Substitutions in an antibody Fv against Immunity protein 35

The target was Immunity protein 35 from Chryseobacterium.

Target sequence: MNYTQKEILEKAKIILKDLQAKYYNEKNIKGASFEKEKSIHGNENKKLPCWTVLINEPVFNSSIFLYISDEDAEPIYIRSKHKTSEIIKNSDGTYIRK

Starting Fv, numbered sequentially along each of VH and VL: VH: QVQLQESGPGLVKPSETLSLTCTVSGFSILNYRLHWVRQAPGKGLEWLGVIFLSTLTTYNTPFTSRLTISVDTSKNQFSLKLSSVTAADTAVYYCARGRGSGMAHWGQGTLVTVSS VL: EIVLTQSPDFQSVTPKEKVTITCRASQSVDTNLHWYQQKPDQSPKLLIKHATTLESGIPSRFSGSGSGTDFTLTINSLEAEDAATYYCQQKNETTYTFGQGTKLEIK

This is the structural model for those sequences.
Amino acid sequence: MNYTQKEILEKAKIILKDLQAKYYNEKNIKGASFEKEKSIHGNENKKLPCWTVLINEPVFNSSIFLYISDEDAEPIYIRSKHKTSEIIKNSDGTYIRK
Amino acid sequence: QVQLQESGPGLVKPSETLSLTCTVSGFSILNYRLHWVRQAPGKGLEWLGVIFLSTLTTYNTPFTSRLTISVDTSKNQFSLKLSSVTAADTAVYYCARGRGSGMAHWGQGTLVTVSS
Amino acid sequence: EIVLTQSPDFQSVTPKEKVTITCRASQSVDTNLHWYQQKPDQSPKLLIKHATTLESGIPSRFSGSGSGTDFTLTINSLEAEDAATYYCQQKNETTYTFGQGTKLEIK
Repeated sequence: MNYTQKEILEKAKIILKDLQAKYYNEKNIKGASFEKEKSIHGNENKKLPCWTVLINEPVFNSSIFLYISDEDAEPIYIRSKHKTSEIIKNSDGTYIRK
Repeated sequence: QVQLQESGPGLVKPSETLSLTCTVSGFSILNYRLHWVRQAPGKGLEWLGVIFLSTLTTYNTPFTSRLTISVDTSKNQFSLKLSSVTAADTAVYYCARGRGSGMAHWGQGTLVTVSS
Repeated sequence: EIVLTQSPDFQSVTPKEKVTITCRASQSVDTNLHWYQQKPDQSPKLLIKHATTLESGIPSRFSGSGSGTDFTLTINSLEAEDAATYYCQQKNETTYTFGQGTKLEIK
């Protein structure tokens, strides 16, 4: 593991502030778990060390999963009940859904 | 392109505070581990500390009472302050950007001499 | 605290020979061990990341091996430009350490 759970949870706050904006609530962040060989959504042969951050979605009584690479602490994609979105970084450093 | 550049006074008097700034371009300082490393003349590399996400700092044990690393996001800069310096603090000082648990991008280094 | 001990401290070598530098960690660092080259009056340059992965732009004559406590940097056919000091570096949870360095000179 290249990053600690504490580092990943703090990074998740920055990412989610960008993605959720005024709906961001840090109390919805429940934790992070590490998987050494995580399969990438849509590409079963590509595996990497990855953190999964669990976020509550109280409106739909469901979970949101934020996937952060352990190689660089950068987000890969975010999955909700109905949608999976790749995350990219704008030229100003702001995270957005692709 | 990722670039880092150290700046600050080359001469500091004993007992005073050594203060350096690293100006970066090509990336946001909020997204990476940012390191200070020094090298006394003819000696090896010595890690001083790291800052991540502007708030998470870790300092090498001998420096915990004297070292402060901080970030200025508006200027895309991070800084080192080392208080109560002596001749033993004479070194080339490098800033570096972390990659995983390593350091892939380095500044050119700046020599700081501690002398009366 | 993890101490990294490199061997040898200094080596005078002939071009085209195979060169091996070792780094021993006082405790397991898993694969969080990196190798740097530093030429006189230059910044360190990352060669090998995570024990075995060659950094982009680094010649294939460089390779790294090992995990846990014992690590090796190999230069398979030494070139004159490889005269430099080499450092290993680890991260243990929150702290970073460098080895003391290995200086290579060309005969």

All structures and binding effects were computed, and none was measured.

The first variant carried VH Leu30→Tyr, at a CDR-H1 position where leucine only grazed target Ile14. Predicted binding stayed about where it was. The tyrosine packed against Ile14, presumably thanks to its longer reach, but the added contact brought no evident benefit. The starting design remained the current lead.

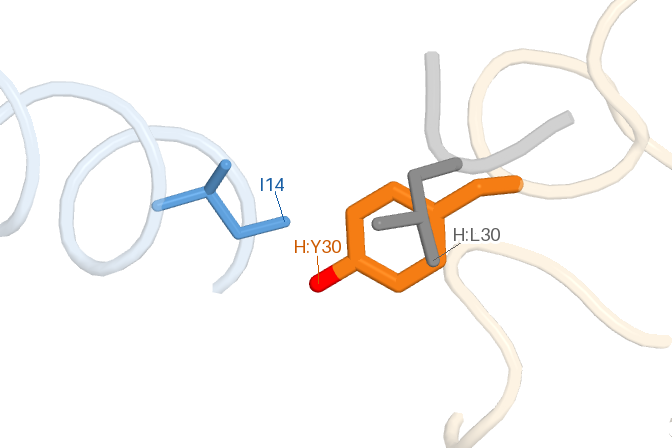
VH Leu30→Tyr beside target Ile14, with the old side chain in gray, the new one in orange and the target residue in blue. Here and below, any dashes link polar atoms that lie close in one sampled model; some don't hold up in repeat predictions, and the text doesn't count them.

VH Phe52→Leu replaced a CDR-H2 ring that rested against target Tyr3 and Glu7. Set against the current lead, the variant's computed affinity came out roughly even, and it was not kept. Leucine held on to Glu7 but no longer reached Tyr3, and the pose shifted. VH Asn31 traded its hydrogen bond to target Tyr95 for bonds to target Tyr3, Lys11 and Asp72, while VH Arg33 came off Tyr3 and VL His50 lost its bond to target Asn2. These gains and losses may have cancelled.

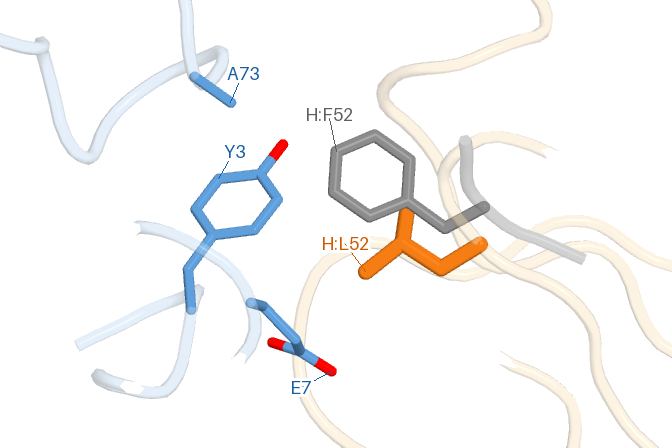
VH Phe52→Leu with target Tyr3, Glu7 and Ala73.

Next came VH Leu56→Arg, in CDR-H2, where leucine lay against Lys6, Glu7 and Glu10 on a target helix. The Fv was now predicted to bind far less readily, and leucine stayed. No reliable pose emerged. Although arginine might seem a natural partner for the glutamates, charged residues also have hydrocarbon stems, and a compact nonpolar side chain may cover those better.

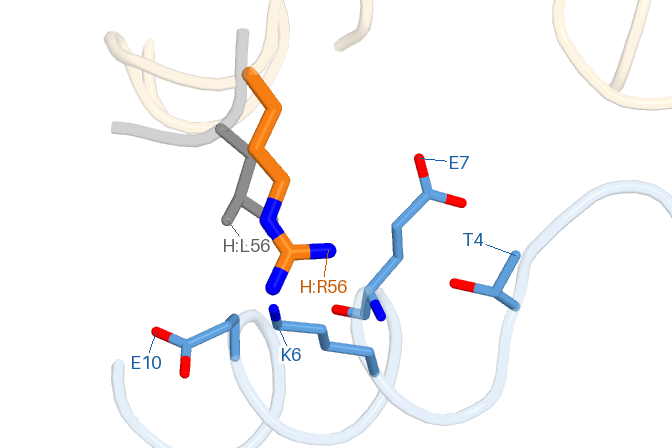
VH Leu56→Arg with target Thr4, Lys6, Glu7 and Glu10.

VH Phe52→Asn put a small amide in place of the ring that contacted target Tyr3 and Glu7. Modelled engagement with the target was severely impaired, and the variant was dropped. The Fv could not be placed with confidence. Since the similarly sized leucine had been tolerated, the loss of hydrophobic character was a likelier cause than the loss of the ring itself.

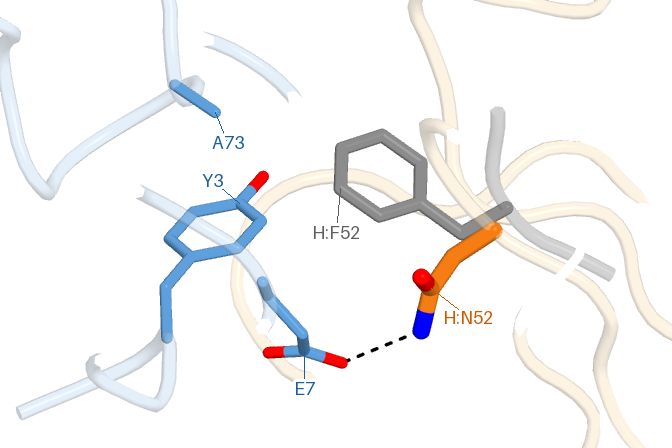
VH Phe52→Asn with target Tyr3, Glu7 and Ala73.

VH Arg33→Ile changed a CDR-H1 residue that hydrogen-bonded to the backbone of target Asn2, leaned on target Tyr3 and formed a salt bridge with target Glu7. Predicted binding held roughly steady, and the current lead was unchanged. Isoleucine merely brushed Tyr3. However, VH Tyr32 gained a hydrogen bond to target Lys89, and VL Asn32 packed against and bonded to Asn2, while VH Asn31 let go of target Tyr95. The new contacts may have made up for the missing arginine.

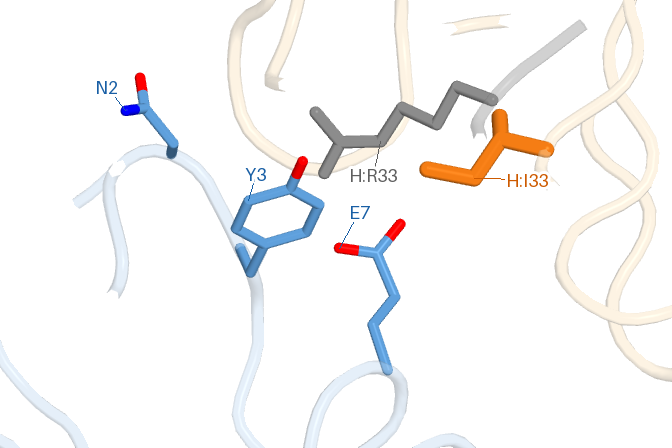
VH Arg33→Ile with target Asn2, Tyr3 and Glu7.

VH Leu56→Thr shortened the side chain lying across target Lys6, Glu7 and Glu10. Its computed affinity fell far behind that of the current lead, and it was discarded. There was no trustworthy pose to inspect. Threonine is smaller and more polar than leucine and branches closer to the backbone, so it probably could not cover the same stretch of helix.

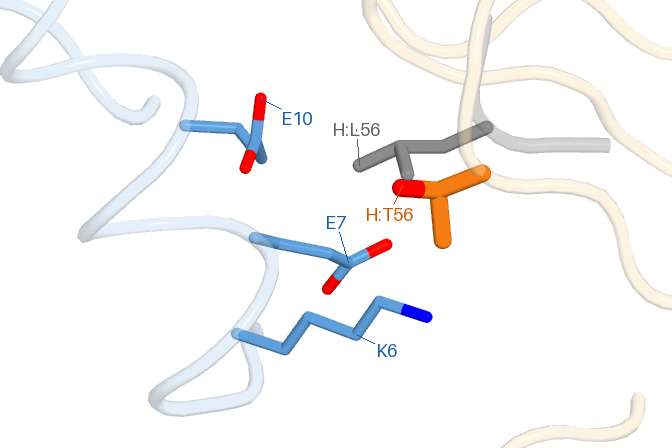
VH Leu56→Thr with target Lys6, Glu7 and Glu10.

One variant combined VH Tyr32→Asp in CDR-H1 with VL Lys91→Asn in CDR-L3. The tyrosine had made only glancing contact with target Lys89, as had the lysine with target Asn2. The Fv was predicted to bind much as before, and neither substitution was retained. Neither new residue kept a stable contact with the target, and the bond from VH Asn31 to target Tyr95 disappeared. Both original side chains seemed to contribute little in this background.

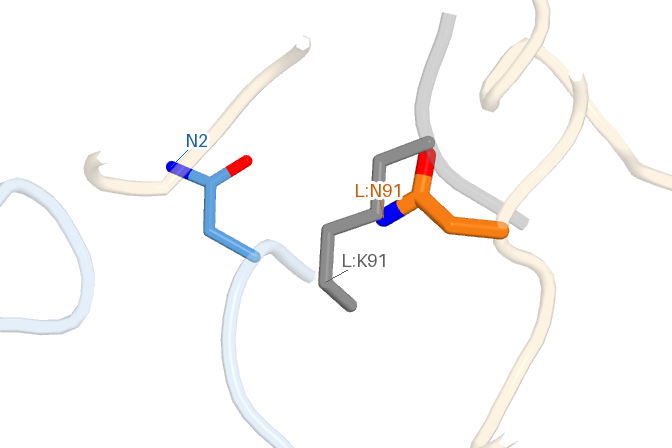
VL Lys91→Asn with target Asn2.

VH Phe52→Trp was paired with VH Ser101→Asn. The phenylalanine sat against target Tyr3 and Glu7, and the serine, in CDR-H3, just reached target Asn2. With both substitutions, expected engagement was essentially preserved, and the current lead stood. Tryptophan kept the old packing and extended it to target Lys11 and Ala73. Asparagine packed against Asn2 and hydrogen-bonded to it and to the backbone of target Met1, while VH Asn31 lost its bond to target Tyr95. The contacts did not explain why this broader footprint brought no gain.

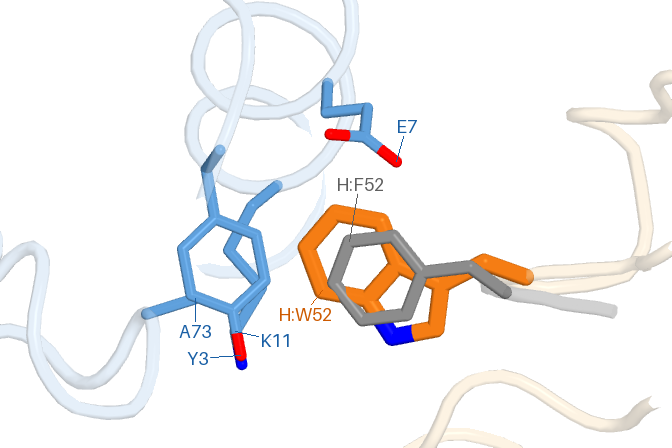
VH Phe52→Trp with target Tyr3, Glu7, Lys11 and Ala73.

VH Ser101→Ala removed the hydroxyl from the serine that skimmed target Asn2. Predicted binding went up, and this variant became the current lead. Alanine itself made no persistent target contact. Nearby, VH Arg99 gained a salt bridge to target Glu74, while the bond between VH Asn31 and target Tyr95 was lost. The benefit was probably indirect, perhaps through a change in how CDR-H3 settled against the target's acidic loop.

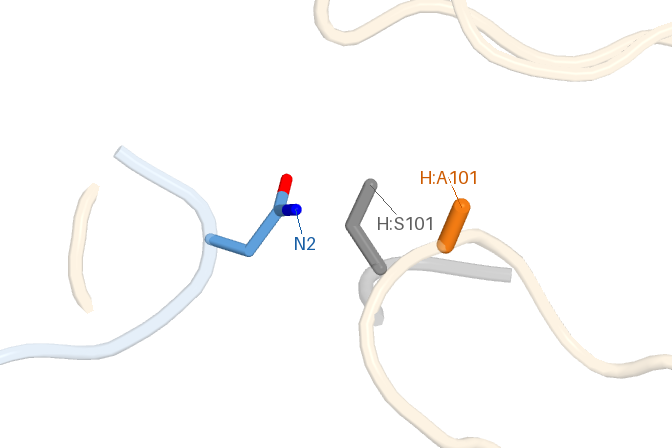
VH Ser101→Ala with target Asn2.

With VH Ala101 carried forward, VH Leu56→His altered the contact with target Lys6, Glu7 and Glu10. Modelled affinity came out far behind the current lead, and the substitution was rejected. The complex had no dependable pose. Histidine, like arginine and threonine, is more polar than leucine and differently shaped, which suggested that this patch favored a well-fitting aliphatic side chain.

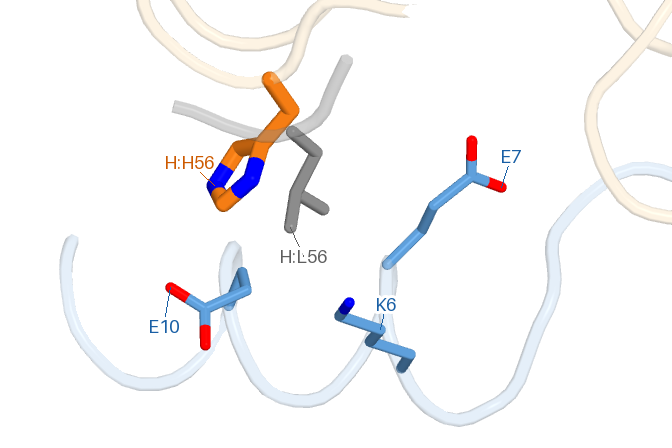
VH Leu56→His with target Lys6, Glu7 and Glu10.

VH Arg33→Leu replaced the arginine that joined the backbone of target Asn2, the Tyr3 beside it and target Glu7. The Fv was predicted to bind less readily, so arginine was retained. Leucine kept only the packing with Tyr3. VL Lys91 took over the Asn2 backbone bond and the Glu7 salt bridge, and VH Thr55 bonded to target Glu10, but the VH Gly100 backbone lost a hydrogen bond to Tyr3. Compensation appeared less complete than with isoleucine, although that variant had been built on a different background.

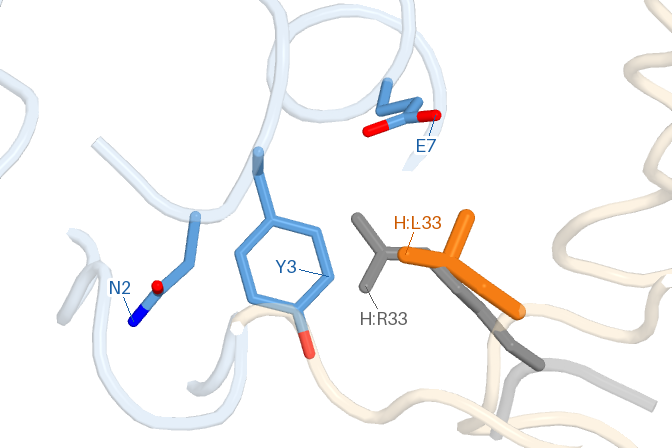
VH Arg33→Leu with target Asn2, Tyr3 and Glu7.

VH Phe52→Pro and VH Gly100→Lys were introduced together. The phenylalanine packed with target Tyr3 and Glu7, and the glycine, in CDR-H3, bonded to Tyr3 through its backbone. Predicted engagement was greatly impaired, and both were dropped. No credible pose was obtained. Proline could have distorted CDR-H2, or lysine could have crowded a tight part of CDR-H3, but the two effects could not be separated.

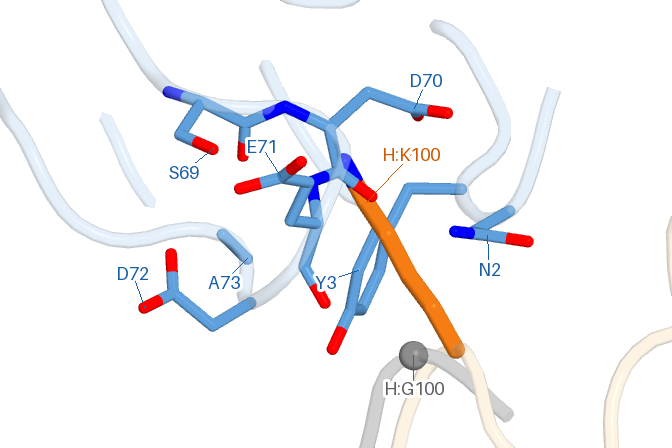
VH Gly100→Lys, laid onto the earlier design's pose, with target Asn2, Tyr3 and Ser69 through Ala73.

VH Thr55→Lys and VH Thr57→Ile were combined in CDR-H2. The first threonine lightly touched target Glu10, and the second had no lasting target contact. Computed binding rose, and the variant became the current lead with both substitutions. VH Lys55 packed against Glu10 and formed a salt bridge with it, whereas VH Ile57 made no stable contact. VH Arg99 moved its salt bridge from target Glu74 to target Asp72, and VL Lys91 gained a bond to the backbone of target Asn2. Either the new charge pair or an indirect effect on loop shape was plausible, so neither substitution could be given the credit.

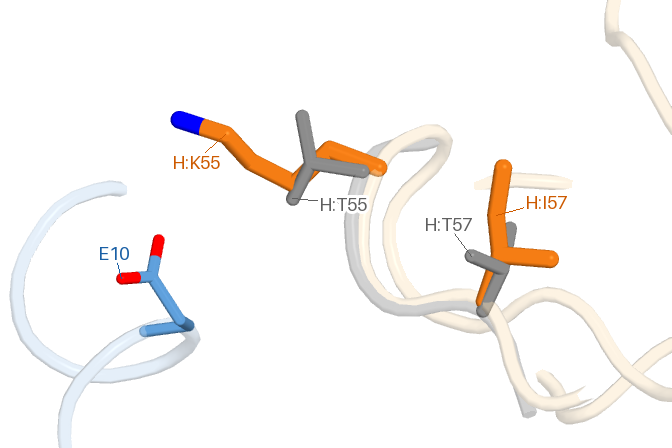
VH Thr55→Lys and VH Thr57→Ile with target Glu10.

Another variant joined VH Arg33→Phe to VL Glu55→Gln. The arginine still contacted target Asn2, Tyr3 and Glu7, while the glutamate, in CDR-L2, had no regular partner on the target. Predicted affinity trailed the current lead by a wide margin, and neither was kept. Phenylalanine packed against Tyr3 and Glu7 without arginine's polar bonds, and the glutamine found no steady contact. VL Lys91 paired with Glu7, but VH Arg99 lost its salt bridge to target Asp72. Placing a neutral ring against an acid may have been costly, though a contribution from the VL substitution could not be excluded.

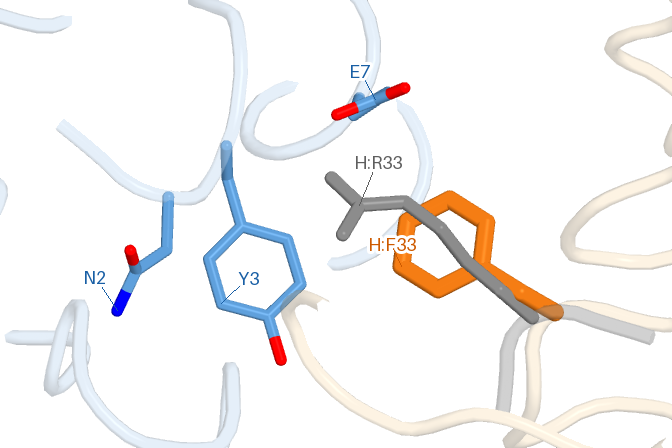
VH Arg33→Phe with target Asn2, Tyr3 and Glu7.

VH Arg33→Gln put a neutral polar side chain where arginine met target Asn2, Tyr3 and Glu7. The modelled Fv bound much less readily, and the current lead was kept. Glutamine managed only a hydrogen bond to Glu7. VL Lys91 again paired with Glu7 and VH Asn31 bonded to target Glu74, but the links from VH Arg99 to target Asp72 and from VH Gly100 to Tyr3 were lost. The leucine and phenylalanine variants had also lost a CDR-H3 contact, unlike the isoleucine variant, so arginine may have helped keep that loop seated.

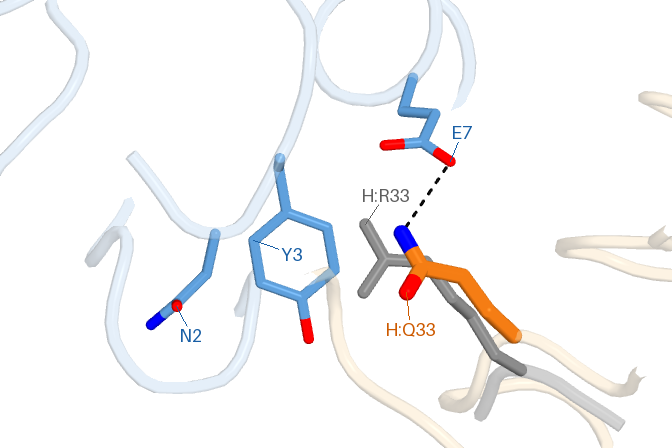
VH Arg33→Gln with target Asn2, Tyr3 and Glu7.

VH Lys55→Ser replaced the lysine that lay along target Glu10 and paired with its charge. Predicted engagement was largely preserved, and the current lead kept its lysine. Serine scarcely reached Glu10, so the salt bridge appeared dispensable. The earlier gain may have owed more to VH Ile57 or to the removal of VH Thr55, though neither was tested alone.

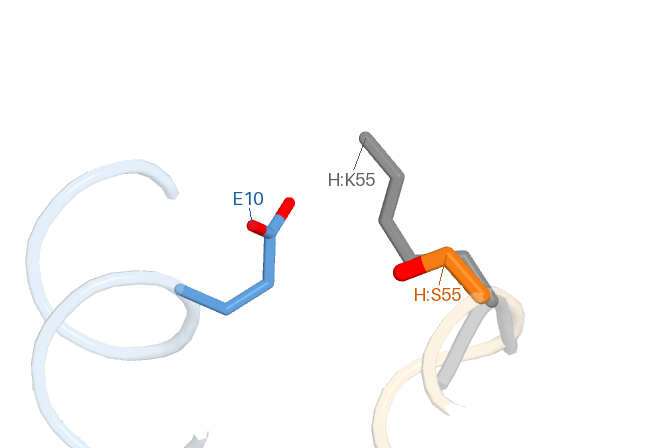
VH Lys55→Ser with target Glu10.

The best design overall carried VH Thr55→Lys, VH Thr57→Ile and VH Ser101→Ala, with VL unchanged. Its predicted binding was far better than that of the starting Fv, and its interface was modelled with moderate confidence.

Final sequence: VH: QVQLQESGPGLVKPSETLSLTCTVSGFSILNYRLHWVRQAPGKGLEWLGVIFLSKLITYNTPFTSRLTISVDTSKNQFSLKLSSVTAADTAVYYCARGRGAGMAHWGQGTLVTVSS VL: EIVLTQSPDFQSVTPKEKVTITCRASQSVDTNLHWYQQKPDQSPKLLIKHATTLESGIPSRFSGSGSGTDFTLTINSLEAEDAATYYCQQKNETTYTFGQGTKLEIK

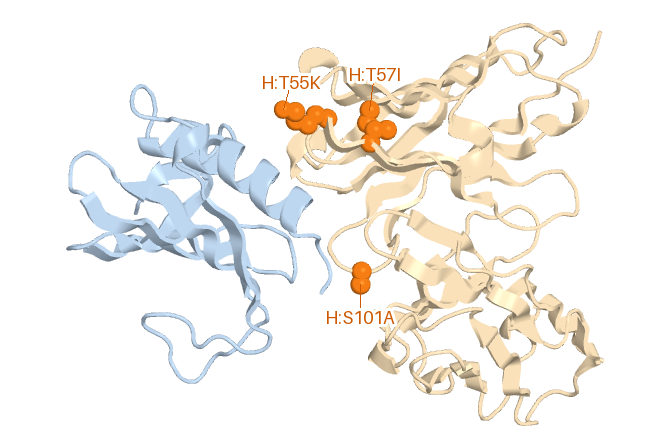
The whole final complex, with the target in pale blue, the binder in pale orange and the side chains that differ from the start as orange spheres.

The predictions favored a binder that laid hydrophobic CDR-H2 side chains along the target's N-terminal helix, despite the charges there. VH Leu56, on target Lys6, Glu7 and Glu10, tolerated none of the replacements tried. VH position 52, near target Tyr3 and Glu7, suited a sizeable hydrophobic residue: phenylalanine, leucine or, in a paired variant, tryptophan. VH Leu53 covered target Glu10, Lys11 and Ile14 but was never varied.

Around that core, the predictions favored arginine at VH position 33, where it could bond to the target Asn2 backbone, pack with Tyr3 and pair with Glu7 at once. In CDR-H3 they favored a small alanine at VH position 101, alongside VH Gly100 bonding to target Tyr3 and VH Arg99 pairing with target Asp72. VL His50 and VL Lys91 added hydrogen bonds to target Asn2. With VH Ile57 present, lysine and serine served about equally at VH position 55.

The predictions argued against polar or charged residues at VH position 56, a small polar residue at VH position 52, and the combination of VH Pro52 with VH Lys100. They also discouraged replacing VH Arg33, for which only isoleucine, in the starting background, broke even. Added contacts alone were a poor guide to predicted binding, and keeping the hydrophobic core intact appeared to matter more.